Student: The target is RcdA, the regulator of CtrA degradation from Pseudomonadota. Where does this 65-residue minibinder sit on it?

Target: MSNHQFPFTVKLVESLYVEAMVLADEARSYFELTPEDQGLTRHDDIRIDMSCESLRVTTRLMHSIAWLLNQKAYFAGELSLHQLHSRSRSLGKCTSSDPFVVARLPQEAQRLVQETQHLLDRLVRLEKSLEAERLGFVEETALRPAVLQMQARLASELA

Starting binder: MSIAEELGLTEDEAFKLGFEIAGPSEEAAENIKAAYKKAKKEGLDTKLFESWAKALVRYVKSKKQ

Co-folded model of the target and the binder:
Amino acid sequence: MSNHQFPFTVKLVESLYVEAMVLADEARSYFELTPEDQGLTRHDDIRIDMSCESLRVTTRLMHSIAWLLNQKAYFAGELSLHQLHSRSRSLGKCTSSDPFVVARLPQEAQRLVQETQHLLDRLVRLEKSLEAERLGFVEETALRPAVLQMQARLASELA
Amino acid sequence: MSIAEELGLTEDEAFKLGFEIAGPSEEAAENIKAAYKKAKKEGLDTKLFESWAKALVRYVKSKKQ
């Protein structure tokens, strides 16, 4: 994972936001279909599992998009770093989907579960990297890679 | 009429129930509520919140059967 330039982080956040919005639209379209159009039939267990997974998928997306919007507001100068830190608490872990349950669902449901989980996992990793970069500004300066010191100074001046 | 009112819950109660089911992070609740308020204040799209509320309603109704 690269602790490179602030502009690359902005581009990455924008790309992830677009991805999250596309997934949100796909999830909305799919989970609002009738059970028949989803490919479900008479098994109550599978219908209950589908409803639970739709809630889990949508929750992952809401959490992801909320975090991304706070990052975009920070990059736009609408939040200070202090305000971002107080609002951008740990993404935490949304409840993971049981792969044995998911395997019984129709393929589109499986894809949406997997892709929203992958998105959230990527955001958790990005959050840890940004926290380390933002908190580690002074510590990485003491650790002395000249490139990192130069990058940290520039980030500090822009904040 | 809000979808949360369809269940007889306030918005805060609906958020709490949905996160109890799908993810127990209090921080997720605050982040999502903040995003919803920002979207409403700025006239931005609230469709994701509405979809989440519909998913909650579907799940609660499926458990009653």

Tutor: On a mostly helical surface. Target Leu55, Thr58, Thr59 and Met62 form the middle, with Arg28, Phe31, Glu32, Ile48 and a loop bearing Arg89 and Thr95 around them. All structures and binding changes here are predictions, not measurements. Each variant is compared with the template, the best design so far.

Student: What does p.Phe19Glu do in the binder's second helix?

Tutor: It is predicted to diminish binding sharply. Phe19 rests against target Thr59, whereas the glutamate variant has no reliable bound arrangement. A charge is probably a poor substitute for this nonpolar ring.

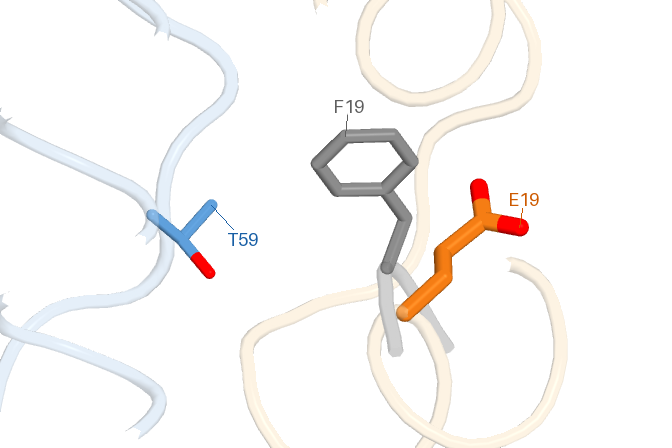
Replacement p.Phe19Glu near target Thr59, with the old side chain gray, the new one orange and the target blue. Here and below, any dashes link polar atoms that lie close in one sampled model; the description keeps to bonds found in a majority of the models.

Student: And p.Ala55Gln, in the fourth helix?

Tutor: This is predicted to boost binding, and it joins the template. Alanine touches target Ser54 and Leu55. Glutamine keeps both contacts, reaches target Phe31, and hydrogen bonds to that residue's backbone and to Ser54. Its longer, amide-tipped side chain seems to find polar partners that a methyl group cannot use.

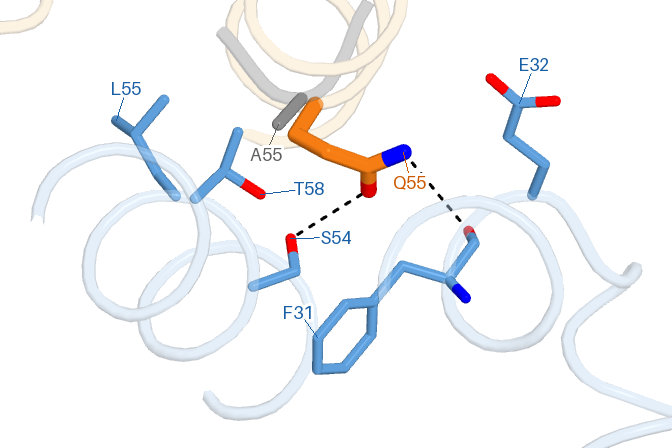
Replacement p.Ala55Gln with target Phe31, Ser54 and Leu55.

Student: How does p.Phe19Asn fare?

Tutor: Predicted binding is greatly diminished. In this template the ring lies against target Thr59 and Met62, and with asparagine the binder cannot be placed with confidence. Asparagine is neutral, so lost hydrophobic bulk would explain both replacements here better than charge alone.

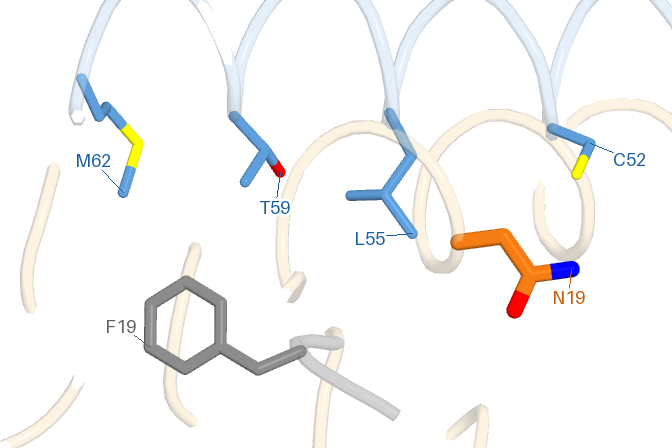
Replacement p.Phe19Asn, overlaid on the template's pose, near target Thr59 and Met62.

Student: What about p.Pro24Leu in the loop after the second helix, with p.Lys47Gln and p.Leu48Ser in the fourth?

Tutor: Together they are predicted to diminish binding severely, leaving no convincing complex. Pro24 normally meets target Thr59 and His63, Lys47 lies by target Arg28, and Leu48 nestles among target Ala24, Thr58, Leu61 and Met62. Serine would fill that largely nonpolar patch poorly, but the three effects cannot be separated.

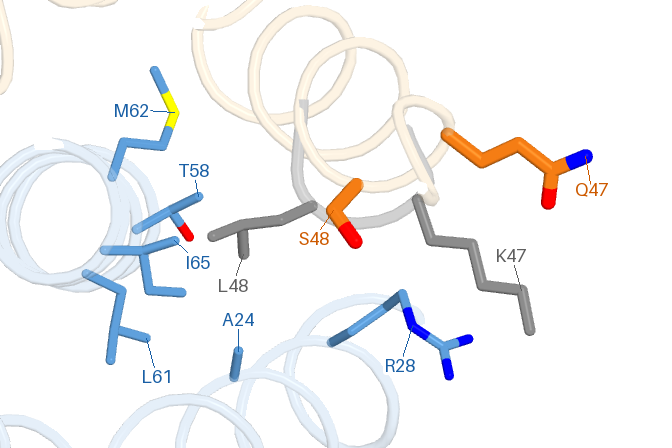
Replacements p.Leu48Ser and p.Lys47Gln, overlaid on the template's pose, near target Arg28, Leu61 and Met62.

Student: Suppose p.Gly18Met, in the second helix, accompanies p.Phe19Ser and p.Leu48Gln?

Tutor: That is expected to diminish binding greatly. The binder shifts, and Ser19 and Gln48 only graze the target, losing their predecessors' packing around target Met62. Met18, like the glycine, makes little contact, and binder Trp52 loses its hydrogen bond to target Thr59. Making two hydrophobic residues polar plausibly unseats the binder.

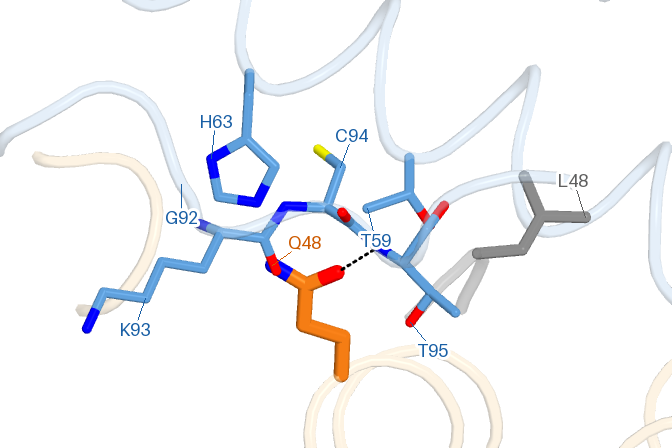
Replacement p.Leu48Gln, with the old binder overlaid on the new pose, near target Lys93 and Thr95.

Student: What happens with p.Ser2Lys, in the first helix?

Tutor: It is predicted to boost binding strongly and is carried forward. Neither residue touches the target consistently. Elsewhere, binder Tyr59 and Lys63 gain contact with target Ile48, while binder Phe19 leaves target Thr59 and binder Ala22 loses a backbone hydrogen bond to target Thr95. These contacts do not readily explain the gain.

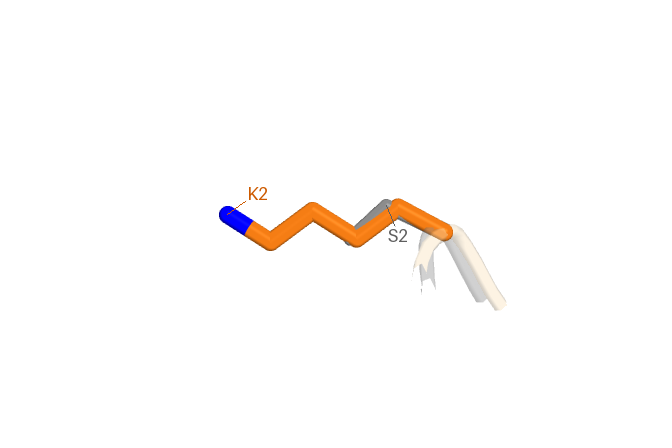
Replacement p.Ser2Lys, with no target residue near enough to draw.

Student: And p.Gly23Asp and p.Pro24Ala in the loop, plus p.Ser62Leu in the fourth helix?

Tutor: The trio is predicted to boost binding, so all three enter the template. Ser62 only skims target Ile48, while the larger, nonpolar leucine settles against target Arg47 and Ile48. Asp23 leans on target Thr95 in place of glycine's backbone hydrogen bonds, and binder Ala24 touches target Thr59 more lightly than proline. The leucine's packing may help, though no replacement can take sole credit.

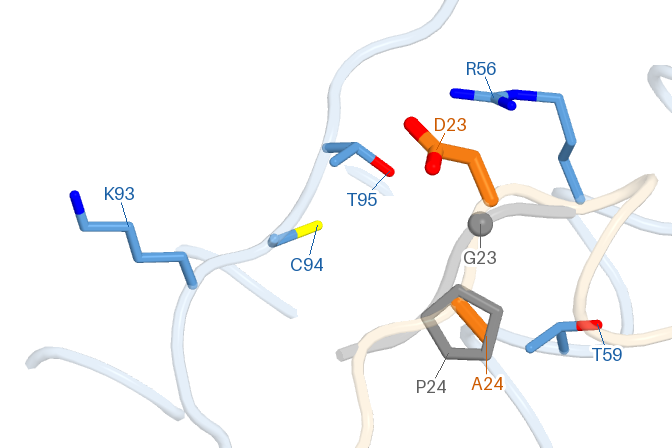
Replacements p.Gly23Asp and p.Pro24Ala with target Arg56, Thr59 and Thr95.

Student: How about p.Ala28Ser in the third helix, with p.Leu48Phe and p.Trp52Val in the fourth?

Tutor: Modelled binding is heavily diminished, and the binder's placement becomes uncertain. In the template, binder Ala28 touches target His63, while Trp52 covers target Leu55, Thr58 and Met62 and hydrogen bonds to Thr59. Valine offers neither that breadth nor a side-chain donor, and phenylalanine might crowd Leu48's niche. Any of the three could contribute.

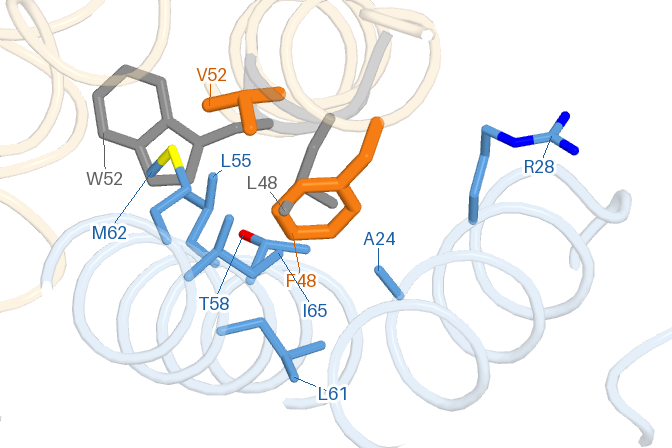
Replacements p.Leu48Phe and p.Trp52Val with target Leu55, Thr58, Leu61 and Met62.

Student: What does p.Gln55Tyr give?

Tutor: It is predicted to diminish binding steeply. Glutamine hydrogen bonds to target Ser54 and the Phe31 backbone, while tyrosine yields no dependable complex. Since alanine is accommodated without those bonds, the ring may simply be too bulky.

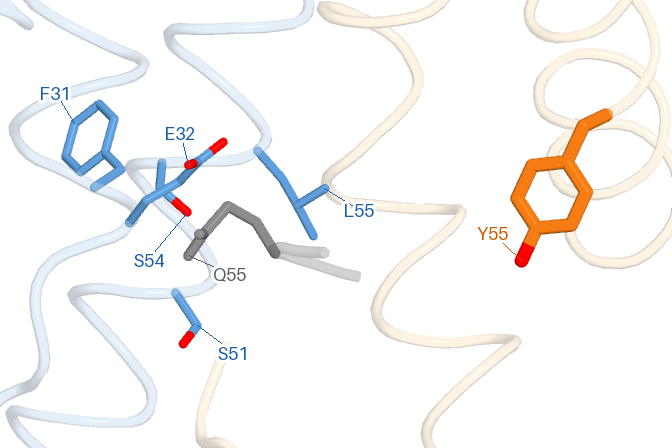
Replacement p.Gln55Tyr, overlaid on the template's pose, near target Phe31 and Ser54.

Student: Back in the loop, what about p.Asp23Tyr?

Tutor: The prediction is much diminished binding. Tyrosine retains aspartate's contact with target Thr95 and adds target Arg56. However, binder Ala22 leaves target Leu55, and binder Asn31 loses hydrogen bonds to target His63 and the Arg89 backbone. Making room for the ring may disturb more than it adds.

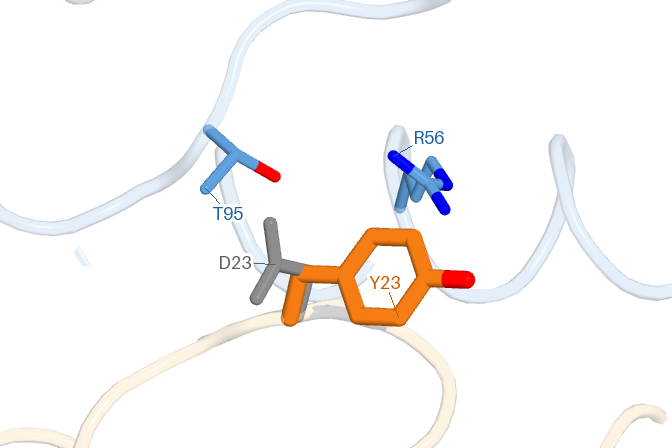
Replacement p.Asp23Tyr with target Arg56 and Thr95.

Student: And p.Ala24Gly, next door?

Tutor: Removing that methyl group is predicted to diminish binding greatly. Alanine just brushes target Thr59, and glycine has no lasting contact. Binder Glu27 and Asn31 change partners, with Asn31 giving up target His63. So light a contact hardly explains the loss, but glycine's flexibility may loosen the loop leading into the third helix.

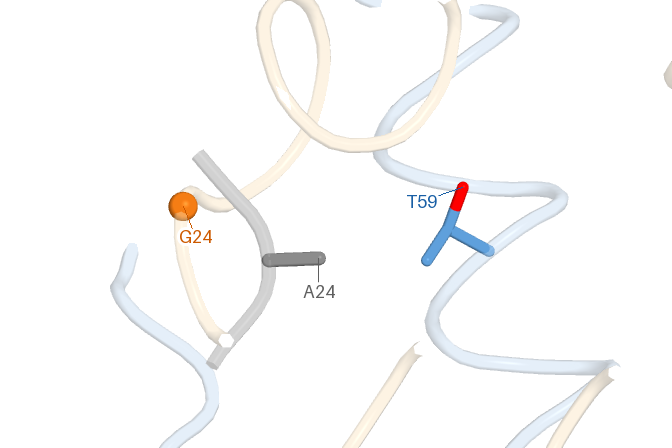
Replacement p.Ala24Gly beside target Thr59.

Student: What if p.Ala22Ile, p.Ile32Val and p.Leu62Ala are combined, across the second, third and fourth helices?

Tutor: Predicted binding is essentially unchanged, and the template stays. Ile22 keeps alanine's packing against target Leu55, Arg56 and Thr59, while its backbone hydrogen bond moves from target Arg56 to Thr95. The smaller Val32 and Ala62 lose target Thr59 and Arg47, respectively. The effects may be small or may cancel.

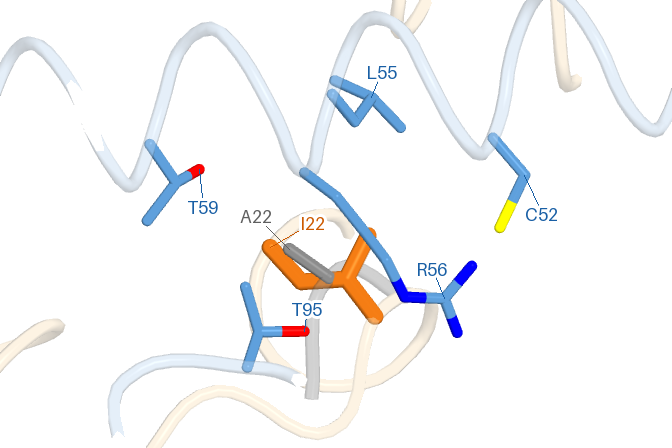
Replacement p.Ala22Ile with target Leu55, Arg56, Thr59 and Thr95.

Student: And p.Ala22Gly with p.Leu48Glu and p.Leu62Ala?

Tutor: This set is predicted to diminish binding drastically, with no trustworthy bound structure. Glycine removes the methyl facing target Leu55, Arg56 and Thr59, and alanine shortens the reach toward target Arg47. Glutamate brings a charge to leucine's place by target Leu61 and Met62. Burying it is probably costly, though that effect is not isolated.

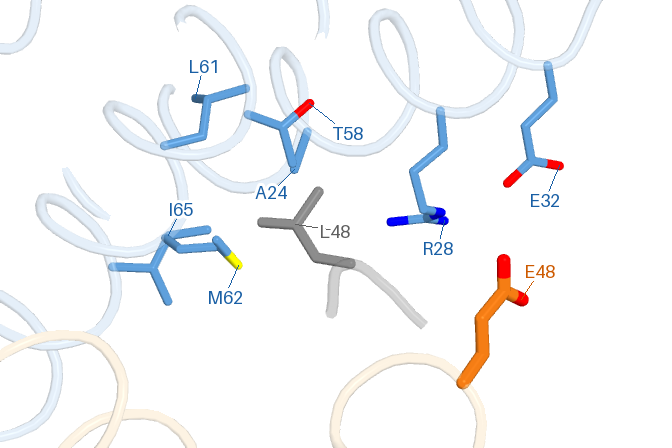
Replacement p.Leu48Glu, overlaid on the template's pose, near target Arg28, Leu61 and Met62.

Student: How does p.Ile21Val do, in the second helix?

Tutor: It leaves expected binding about level, so isoleucine stays. Both side chains contact target Cys52 and Leu55, suggesting that either branched hydrophobic residue suffices.

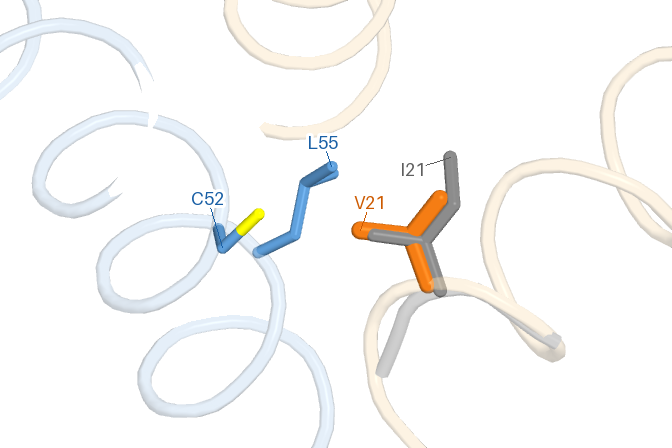
Replacement p.Ile21Val with target Cys52 and Leu55.

Student: What about p.Leu48Thr alone?

Tutor: It is predicted to diminish binding sharply. Leucine fits against target Ala24, Arg28, Thr58, Leu61 and Met62, a patch that the shorter, more polar threonine only grazes. Binder Ala22, Glu27 and Asn31 also lose contacts, so this position may steady the wider interface.

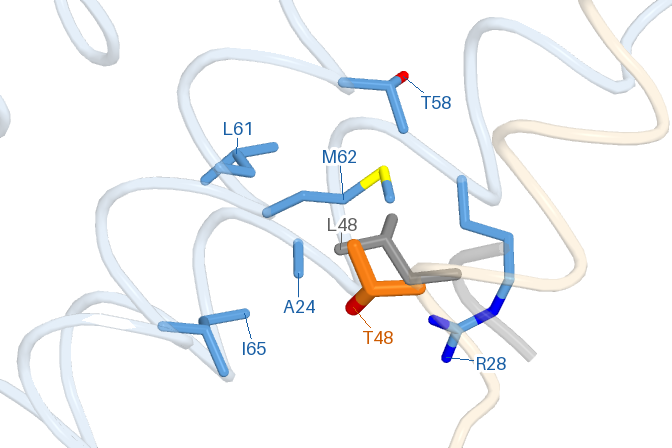
Replacement p.Leu48Thr with target Ala24, Arg28, Thr58 and Met62.

Student: And p.Leu48Val?

Tutor: Computed binding is again greatly diminished. Valine still meets target Ala24, Leu61 and Met62 and adds Ile65, but misses Arg28 and Thr58. Binder Asn31 also loses hydrogen bonds. Being nonpolar is apparently not enough, and leucine's length and shape probably matter too.

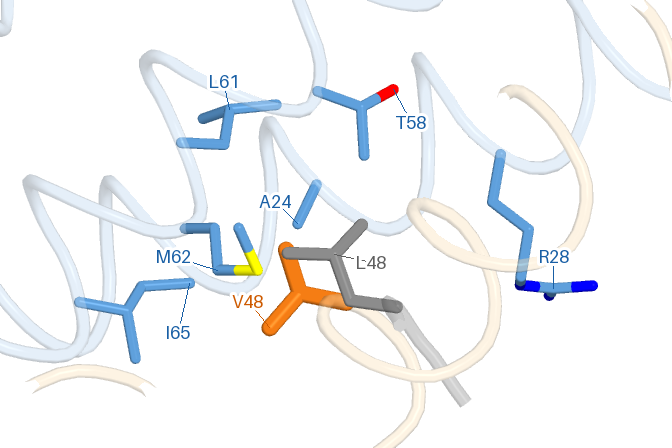
Replacement p.Leu48Val with target Ala24, Leu61, Met62 and Ile65.

Student: What comes of p.Leu48Thr, p.Lys54Asn and p.Leu62Ile, all in the fourth helix?

Tutor: They are predicted to diminish binding severely, and no clear docking emerges. Asparagine cannot reproduce Lys54's salt bridge with target Glu32, and isoleucine alters the shape offered to target Arg47 and Ile48. Since p.Leu48Thr is very damaging by itself, the cost of the other two is unknown.

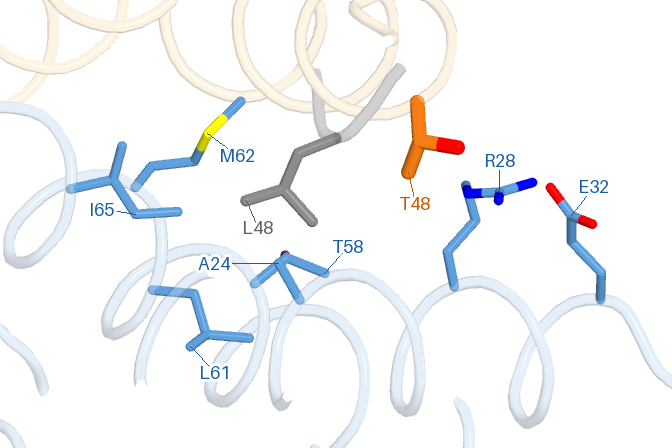
Replacement p.Leu48Thr with target Arg28, Glu32, Leu61 and Met62.

Student: And p.Tyr59Gln, in the same helix?

Tutor: This replacement is predicted to diminish binding greatly. Tyrosine lies across target Ile48, Ser51 and Cys52, whereas the glutamate-sized glutamine leaves the binder's position unresolved. A flexible amide probably cannot replace the ring's broad packing surface.

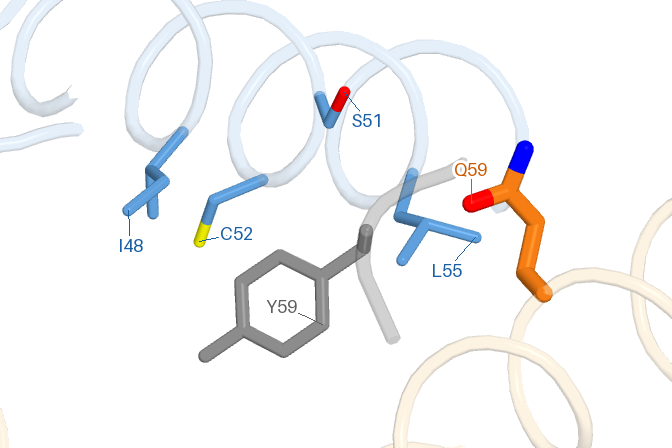
Replacement p.Tyr59Gln, overlaid on the template's pose, near target Ile48, Ser51 and Cys52.

Student: Which design ranks highest overall?

Tutor: The one carrying p.Ser2Lys, p.Gly23Asp, p.Pro24Ala, p.Ala55Gln and p.Ser62Leu. Together these are predicted to boost binding greatly over the start, and the interface is modelled with confidence.

Its sequence: MKIAEELGLTEDEAFKLGFEIADASEEAAENIKAAYKKAKKEGLDTKLFESWAKQLVRYVKLKKQ

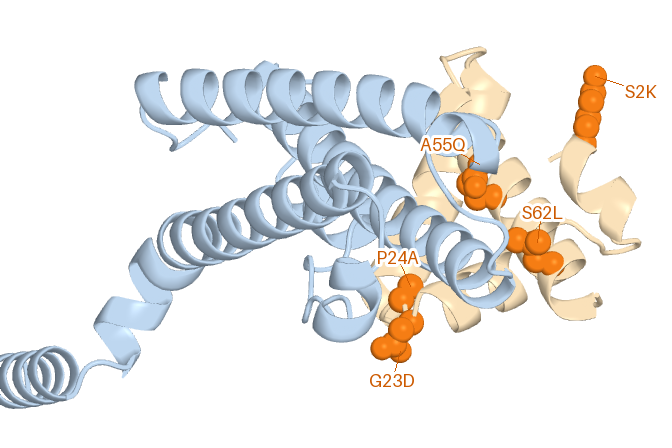
The final complex, with the target pale blue, the binder pale orange and side chains that differ from the start as orange spheres.

Student: So what does this target want from a binder?

Tutor: The predictions favor an interface carried mainly by the binder's fourth helix. Leu48 fills the patch by target Leu61 and Met62, Trp52 spans the middle, and aromatic Tyr59 covers target Ile48 and Cys52. Polar partners line the edge, with binder Gln55 bonding to target Phe31 and Ser54, and binder Lys54 pairing with target Glu32. Support for binder Trp52, Lys54 and Leu62 comes only from contacts and combined replacements.

Elsewhere in the binder, they favor hydrophobic Phe19 and charged Lys2, although neither is among the final contacts, and accept isoleucine or valine at position 21. They argue against polar residues at 19, shorter or polar ones at 48, tyrosine at 23 or 55, glycine at 24, and trading the ring at 59 for an amide.